# Changes to a nanobody designed against a Parcubacteria methyltransferase domain

The target was a methyltransferase domain family protein from the Parcubacteria group.

Target sequence: MTNFTYEIKDLEAMSKANNYHNWVFDELKNFLGEKVAEIGAGNGNFSAFLLQSPNIKKLISVEPDKDICILYQQNISDSRAEIVNGFLGDIKDNYSNSFNSITYVNVLEHVADDKKELSYVYDCLKDEGRICIFVPALPFLYSEHDKSIGHFRRYTKKRLRKLLEESGFVVEKIKYFDIVGIFTWFMVYKILKMKPKPGNVSFYDKLIIPILRTIEQFIPLPVGKSLIAIGKKFNK

Starting nanobody binder, numbered sequentially along the chain: QVQLVESGGGLVQAEGSLRLSCLVSGDIGSVYVTGWYRQAPGKQREFVARILDETFISYADSVRGRFTISKDNSKKTLYLQMGSLQPEDTAVYYCRLATLLIYWGQGTQVTVSS

A model of the two together, with the target as the first chain:
């Protein structure tokens, strides 16, 4: 296996991007119910933002790496939260028709067969339950960086809508997220092939993201670095 | 950049002992899980031992009681003391470090002759 040479500083800087993660959480928060599954929880960085919701009574975080699950347990002490070592497919039979919401935040792009994955989601959701997705957008932005961190793809609105509809979901929301990030990603990673520095990520998060978030909540933009999608399992 | 360099492998007779070391270089922060995995010829890589700190240590059933994992934070070195070695312990042993990222060493060969 090729030694992973991507700089740990880039990921450490993103883990401290509180305004960015709060923006993602706020886009999802009104679609979360009482019992939530978080797929690909990692060490609990985004789980902490989900647990800001007072509506959540139980969070099942699912993470396939046992060592990372141990880190999750060090980071997350909320009594509502439980970490499960595995993939959704491994545990789905224990959770048939069980969740109000299932989240895929920066996860689905790592899944080789995303359609099969969504069939598991459909089976695990209650009637009227929701899948909440946050993924990289715009396939032309696909770069060596994406490949190096294990992304199979970046999504289009059309592809993501089709995936949801073919999996039995009604699309309640699908929008681009972070238009300024297109320019930053393109210049830094694709054209200049530079590596971000922690100071630059912190500056972007502290100064640019709050402004961009304010603008984007009022003016739906035609493109963005990421996509947010909400699909609902229809009870009829 | 983070690098893991294993050492201490070699040829040993059954019932013998070896001590593996894994030197960690680079900035890894203060909270991480480290461990050892092994891969025998024709088999999948399998878990051997992991350590978060002195109070949080796990072993695979096949090595419990024979192997001891430890680490020295001041030397940035992970250790695996292997005792009562058997031919089925023959494998390439890999050091692994988990934080936000997963890091692997290149491996060190352990061969146990009968």
């Amino acid at each position: 296996m090729t030694n992973f040479t991507y700089e740990i500083k880039d990921l450490e800087a993103m883990s401290k991007a509180n305004n960015y993660h709060n923006w993602v959480f706020d886009e999802l928060k009104n679609f979360l119910g009482e019992k939530v599954a978080e797929i690909g929880a990692g060490n609990g960085n985004f789980s902490a933002f989900l647990l800001q919701s007072p509506n959540i009574k139980k969070l099942i975080s699912v993470e396939p790496d046992k060592d990372i699950c141990i880190l999750y347990q060090q980071n997350i002490s909320d009594s509502r939260a439980e970490i499960v070592n595995g993939f959704l497919g491994d545990i789905k039979d224990n959770y048939s028709n069980s969740f109000n919401s299932i989240t895929y935040v920066n996860v689905l792009e790592h899944v080789a067969d995303d359609k099969k994955e969504l069939s598991y989601v459909y089976d695990c959701l209650k009637d009227e339950g929701r899948i909440c997705i946050f993924v990289p957008a715009l396939p032309f932005l696909y770069s060596e960086h994406d490949k190096s961190i294990g992304h199979f793809r970046r999504y289009t609105k059309k592809r993501l809508r089709k995936l949801l509809e073919e999996s039995g979901f009604v699309v309640e929301k699908i929008k681009y997220f972070d238009i300024v990030g297109i320019f930053t990603w393109f210049m830094v990673y694709k054209i200049l092939k530079m590596k971000p520095k922690p100071g630059n990520v912190s500056f972007y998060d502290k100064l640019i993201i709050p402004i961009l978030r304010t603008i984007e909540q009022f003016i739906p933009l035609p493109v963005g670095k990421s996509l947010i999608a909400i699909g609902k399992k229809f009870n009829k | 950049q983070v690098q893991l360099v294993e050492s201490g492998g070699g040829l040993v007779q059954a019932e013998g002992s070896l001590r593996l070391s894994c030197l960690v270089s680079g900035d890894i922060g203060s909270v991480y899980v480290t461990g050892w995995y092994r891969q025998a010829p024709g088999k999948q890589r399998e878990f051997v031992a992991r350590i978060l700190d002195e109070t949080f240590i796990s072993y695979a059933d096949s090595v419990r009681g024979r192997f001891t994992i430890s680490k020295d934070n001041s030397k940035k070195t992970l250790y695996l003391q292997m005792g009562s070695l058997q031919p089925e312990d023959t494998a390439v042993y890999y050091c692994r470090l988990a934080t936000l990222l997963i890091y692997w060493g290149q491996g060190t060969q352990v061969t146990v002759s009968s």

All structures and binding effects described here were computed, and only experiments could confirm them.

## Round 1: R96N and Y103L

Predicted binding strength for the R96N/Y103L variant was far lower than for the starting design, which remained the reference. In the binder's CDR3, Arg96 had formed salt bridges with target Asp65 and Asp67, and Tyr103 had rested against target Ile8. The variant could not be placed reliably. Short, neutral asparagine cannot replace those charge pairs, although Y103L may also have contributed.

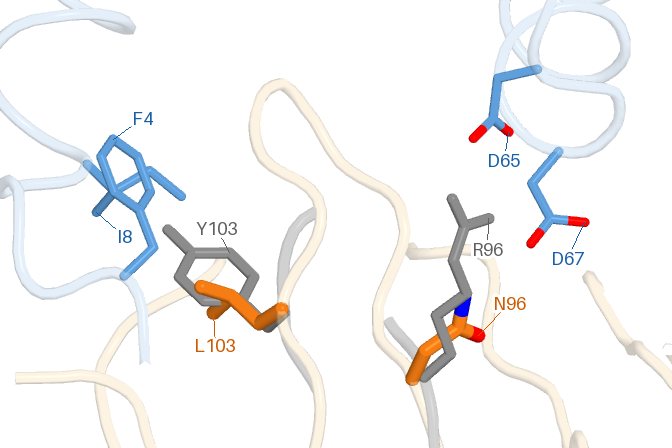
R96N and Y103L overlaid on the reference pose near target Ile8, Asp65 and Asp67, with old side chains gray, new ones orange and target residues blue. Each close-up shows one of several predicted models, with close polar atoms joined by dashes; the discussion ignores those that don't recur across predictions.

## Round 2: T99Y and L100Y

The T99Y/L100Y variant was predicted to bind less strongly than the reference and was dropped. In CDR3, Thr99 had grazed target Ile8, Ile68 and Leu71, while Leu100 had lain against target Leu11 and Glu12. No dependable binding mode emerged, perhaps because two adjacent aromatic rings crowded the loop.

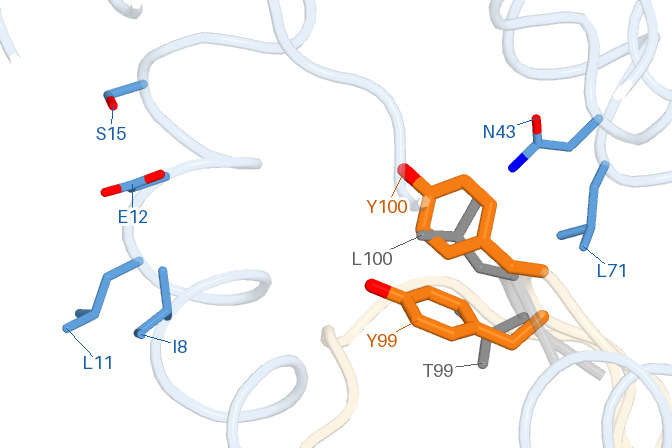
T99Y and L100Y with target Ile8, Leu11, Glu12 and Leu71.

## Round 3: V33R and L101Y

V33R and L101Y, applied to the reference, yielded a much looser predicted binder and were discarded. Val33 in CDR1 had nestled against Asp67, Ile70 and Leu71 on a target helix, and Leu101 in CDR3 against target Ile8. The new orientation was uncertain. Despite the nearby aspartate, arginine may have been too long and polar for this partly hydrophobic patch.

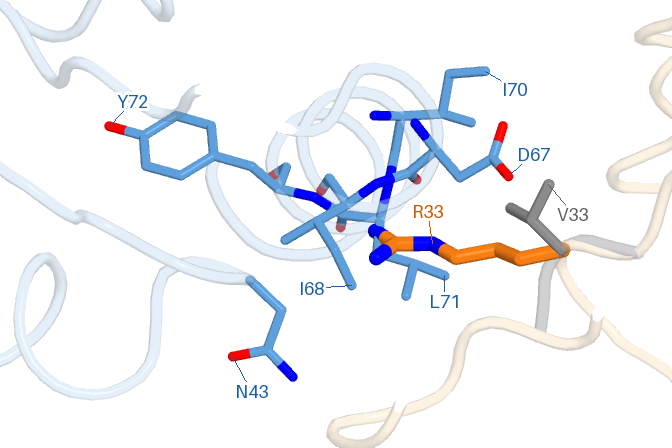
V33R overlaid on the reference pose near target Asp67, Ile70 and Leu71.

## Round 4: V31I, F56I and A98V

Incorporating V31I, F56I and A98V boosted predicted affinity, and the variant became the reference. In CDR1, Val31 had only brushed target Leu71, whereas Ile31 packed against target Gln74. In CDR3, Val98 turned alanine's marginal contacts into packing against target Asp67 and Leu71. Ile56 in CDR2 kept phenylalanine's contact with target Ile70, while binder Leu101 lost its packing with target Leu11. Slightly larger aliphatic groups at 31 and 98 plausibly fitted the helix better, but no change was tested alone.

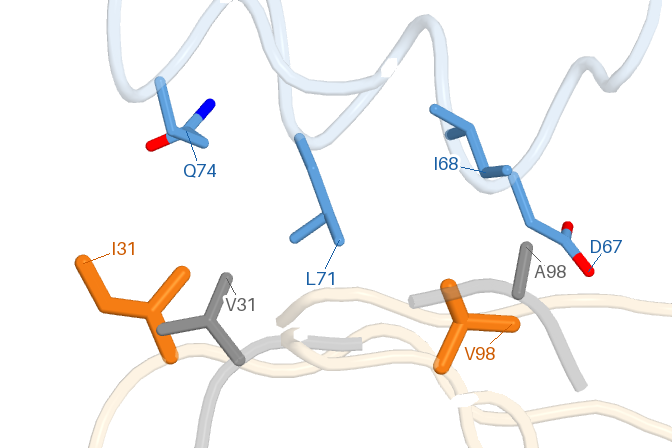
V31I and A98V with target Asp67, Ile68, Leu71 and Gln74.

## Round 5: I31V and I102T

Computed binding strength for the I31V/I102T variant was lower than for the reference, which was kept. Restoring binder Val31 exchanged packing against target Gln74 for a faint contact with Leu71. CDR3 position 102 stayed peripheral, skimming target Phe4 and Ile68 instead of Glu7 and Ile68. Binder Leu101 regained target Leu11, apparently too little to offset the shorter reach at 31.

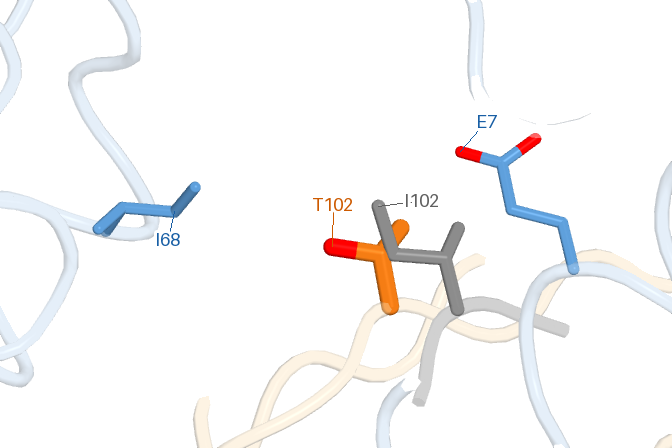
I102T with target Glu7 and Ile68.

## Round 6: L100A and I102T

The L100A/I102T variant was expected to bind about as strongly as the reference and was not adopted. Binder Leu100 had leaned on target Glu12, whereas Ala100 just reached target Asn43. Binder Thr102 had no persistent partner. Both original side chains therefore seemed dispensable, making I31V the likelier cause of the previous round's decline.

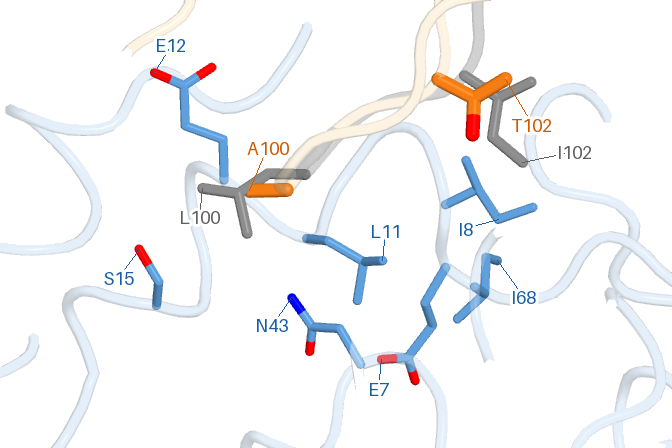
L100A and I102T with target Glu7, Glu12, Asn43 and Ile68.

## Round 7: R96P, L100P and L101D

R96P, L100P and L101D yielded a far looser binder in the predictions, so the reference stood. These CDR3 changes removed the salt bridges to target Asp65 and Asp67 and replaced leucines that had covered target Lys9 and Glu12. No reliable complex resulted. Beyond the lost charge pairs, the prolines may have distorted the loop, and target Glu12 may have repelled the new aspartate.

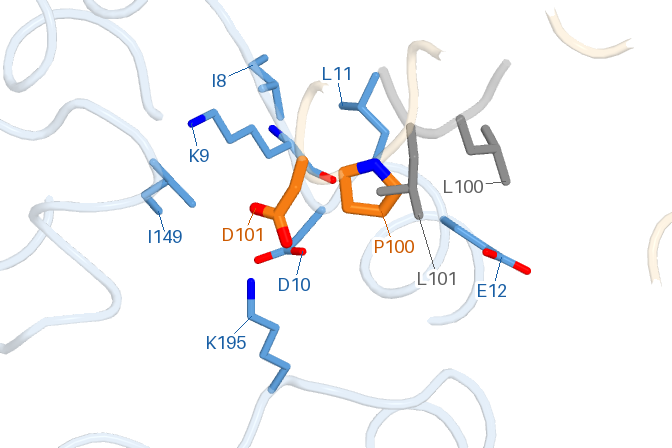
L100P and L101D overlaid on the reference pose near target Lys9, Asp10, Leu11 and Glu12.

## Round 8: I31T, Y32V and V33L

Incorporating I31T, Y32V and V33L reduced computed affinity, and none was retained. In CDR1, Thr31 gave up packing against target Gln74, and Val32 lost tyrosine's slight contact with target Leu71. Binder Leu33 still met target Asp67, Ile70 and Leu71, but binder Leu52 and Leu100 no longer packed against target Ile70 and Glu12, respectively. A smaller, polar residue at 31 or extra bulk at 33 could have loosened the fit.

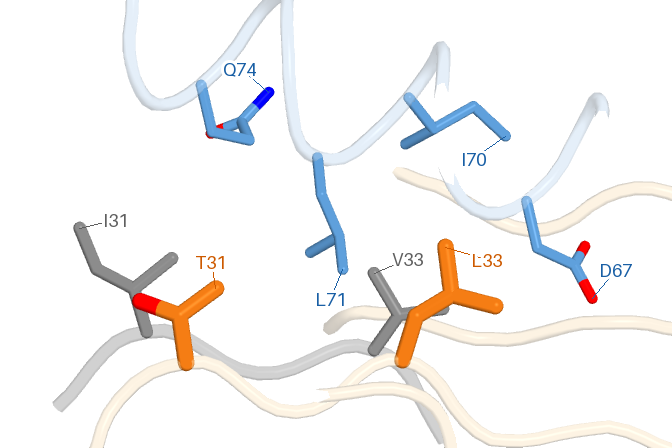
I31T and V33L with target Asp67, Ile70, Leu71 and Gln74.

## Round 9: R50L and L100M

Modelled binding strength for the R50L/L100M variant fell far below that of the reference, which stayed in place. Arg50 in CDR2 had stretched across target Lys66, Asp67 and Ile70, forming a salt bridge with Asp67. The variant had no well-defined pose. Since binder position 100, beside target Glu12, had tolerated alanine, losing the arginine's charge and reach was the more plausible cause.

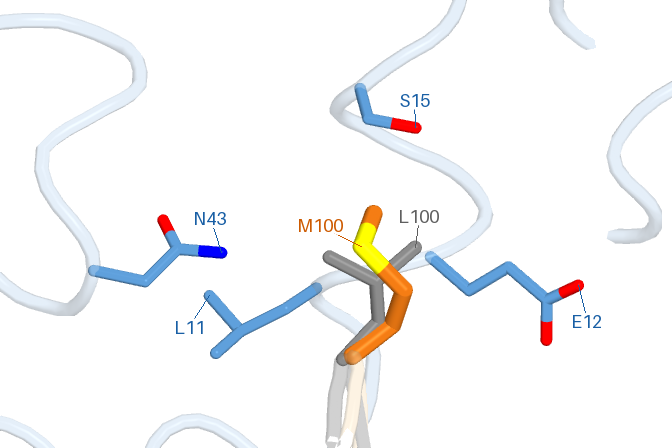
L100M overlaid on the reference pose near target Leu11, Glu12, Ser15 and Asn43.

## Round 10: V33K, V98N and L100Y

The V33K/V98N/L100Y variant was predicted to bind much less strongly and was set aside. Binder Val33 and Val98 had both pressed against target Asp67 and Leu71, and binder Leu100 against target Glu12. The new contacts could not be established, but burying lysine and asparagine against the helix would probably carry a desolvation cost.

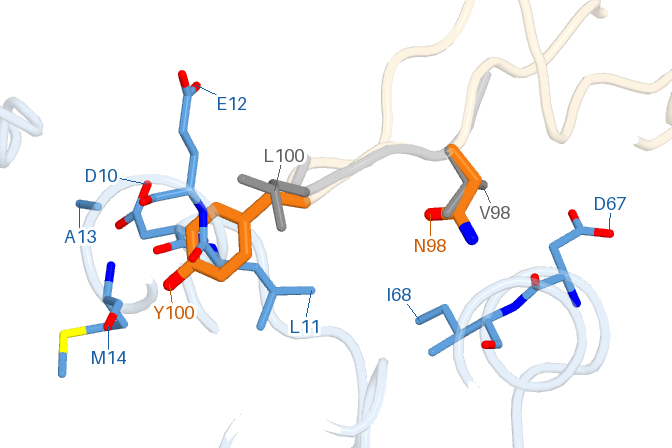
V98N and L100Y overlaid on the reference pose near target Leu11, Glu12, Asp67 and Ile68.

## Round 11: V33H, R50W and L101R

V33H, R50W and L101R produced a much looser modelled binder and were not kept. Tryptophan removed binder Arg50's salt bridge to target Asp67, histidine put a polar ring where binder Val33 had met the helix, and arginine replaced a leucine lying against target Lys9 and Glu12. Any of these could have mattered, and no trustworthy pose was available to distinguish them.

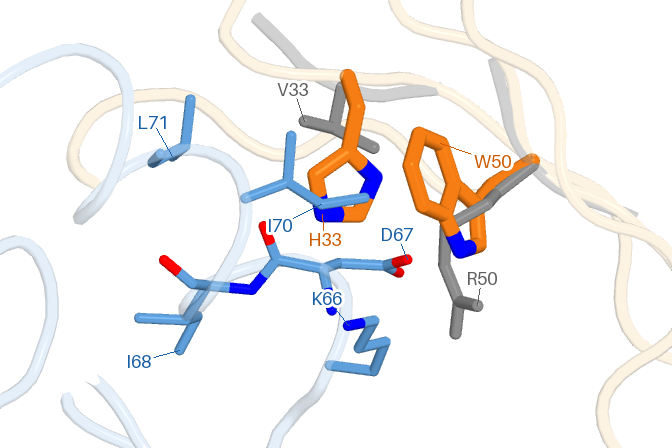
V33H and R50W overlaid on the reference pose near target Lys66, Asp67, Ile70 and Leu71.

## Round 12: I28V and T99G

Incorporating I28V and T99G raised predicted affinity, giving a new reference. CDR1 position 28 made no lasting target contact before or after. In CDR3, Thr99 had grazed target Leu71, and Gly99 grazed both Leu11 and Leu71. These contacts did not explain the gain, though glycine may have let the neighboring backbone settle closer to the target.

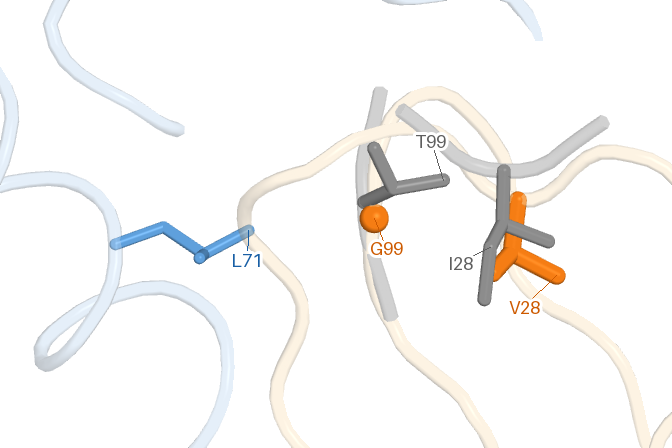
I28V and T99G with target Leu71.

## Round 13: L100D and L101R

Predicted binding strength for the L100D/L101R variant was far lower than for the new reference, and the pair was dropped. Binder Leu100 had made backbone-to-backbone hydrogen bonds with target Leu11 and Glu12 and packed against Glu12, while binder Leu101 had lain against target Lys9 and Asp10. The variant's placement was unresolved. Aspartate near Glu12 and arginine near Lys9 may each have met a like charge.

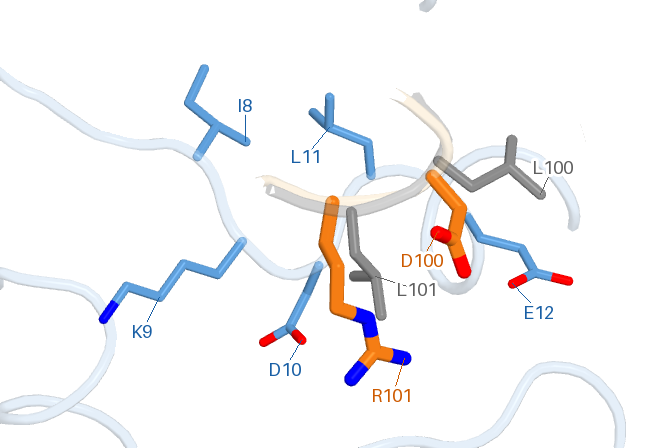
L100D and L101R overlaid on the reference pose near target Ile8 through Glu12.

## Round 14: S58D, L100D and L101R

The S58D/L100D/L101R variant was computed to bind much less strongly, leaving the reference unchanged. Ser58 in CDR2 had no stable target partner, and again no convincing complex formed. Adding S58D thus did not rescue the two charged replacements beside target Lys9 through Glu12, and its own effect could not be judged.

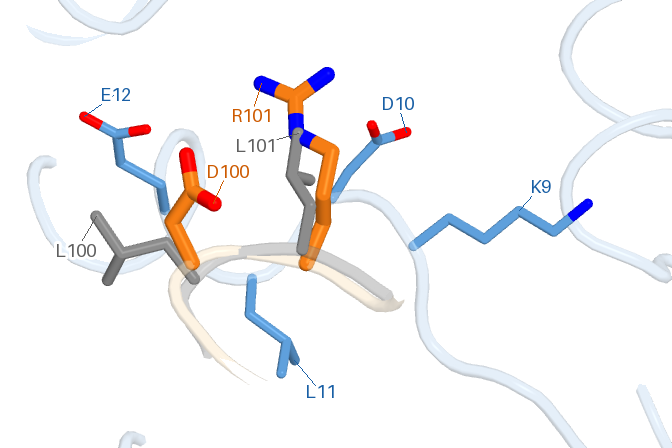
L100D and L101R overlaid on the reference pose near target Lys9 through Glu12.

## Round 15: S30G and S58D

S30G and S58D yielded a tighter predicted binder, which became the reference. Neither serine had engaged the target consistently, nor did Gly30 in CDR1, but binder Asp58 lightly contacted target Lys66 and Ile70. The binder shifted, and its Leu100 stopped packing against target Glu12. Attraction between the aspartate and the lysine, or greater backbone freedom in CDR1, might have accounted for the gain.

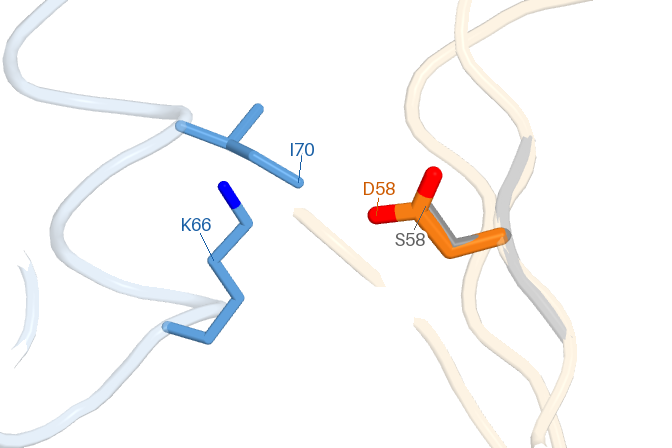
S58D near target Lys66 and Ile70, with the previous binder overlaid on the new pose.

## Round 16: I31P, G99M and I102W

Incorporating I31P, G99M and I102W sharply reduced predicted affinity, and the reference was retained. Binder Ile31 had packed against target Leu71 and Gln74, whereas Pro31 scarcely reached Leu71. Binder Met99 only skimmed target Asn43 and Leu71, although Trp102 turned a marginal contact with target Ile68 into packing. The pose moved, suggesting that lost CDR1 packing or added CDR3 bulk outweighed that contact.

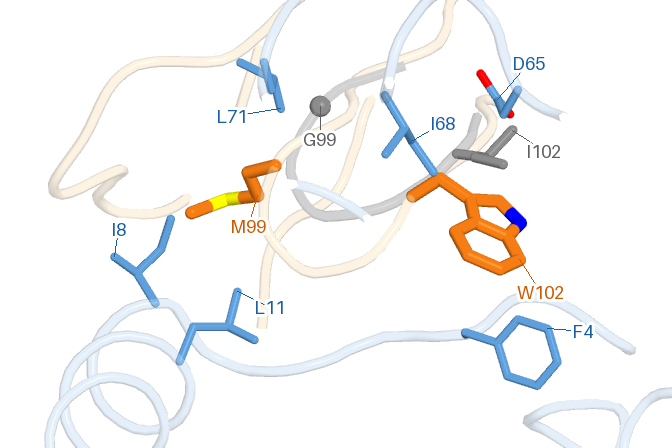
G99M and I102W with target Phe4, Ile8, Ile68 and Leu71.

## The final design

The best design came from round 15 and carried I28V, S30G, V31I, F56I, S58D, A98V and T99G. It was predicted to bind far more strongly than the starting nanobody, with a confidently modelled interface.

Final sequence: QVQLVESGGGLVQAEGSLRLSCLVSGDVGGIYVTGWYRQAPGKQREFVARILDETIIDYADSVRGRFTISKDNSKKTLYLQMGSLQPEDTAVYYCRLVGLLIYWGQGTQVTVSS

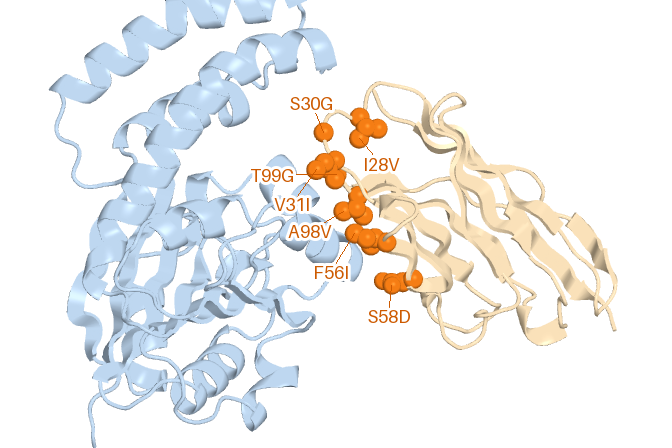
The final complex, with the target pale blue, the binder pale orange and side chains that differ from the start as orange spheres.

## What the predictions favored for this target

The predictions favored a binder that paired positive charges with target Asp65 and Asp67 and covered the helical surface from Lys66 to Gln74 with aliphatic side chains. Binder Arg96 bridged both aspartates, Arg50 bridged Asp67, and framework Tyr37 added a hydrogen bond to Asp67. Every variant lacking either arginine fared far worse, although each carried other changes.

Around that charged center, binder Ile31 met target Leu71 and Gln74, Val33 met Asp67, Ile70 and Leu71, and Val98 met Asp67 and Ile68. Binder Leu52 and Ile56 covered target Ile70, with Leu52 also reaching Gln74. Glycines at binder positions 30 and 99, valine at 28 and aspartate at 58 accompanied gains without being isolated, while 100 and 102 tolerated smaller residues.

The combinations to avoid were those that removed either arginine, shortened binder Ile31, put large or polar residues at 33, made 98 polar, added bulk at 99, or introduced charges at 100 and 101.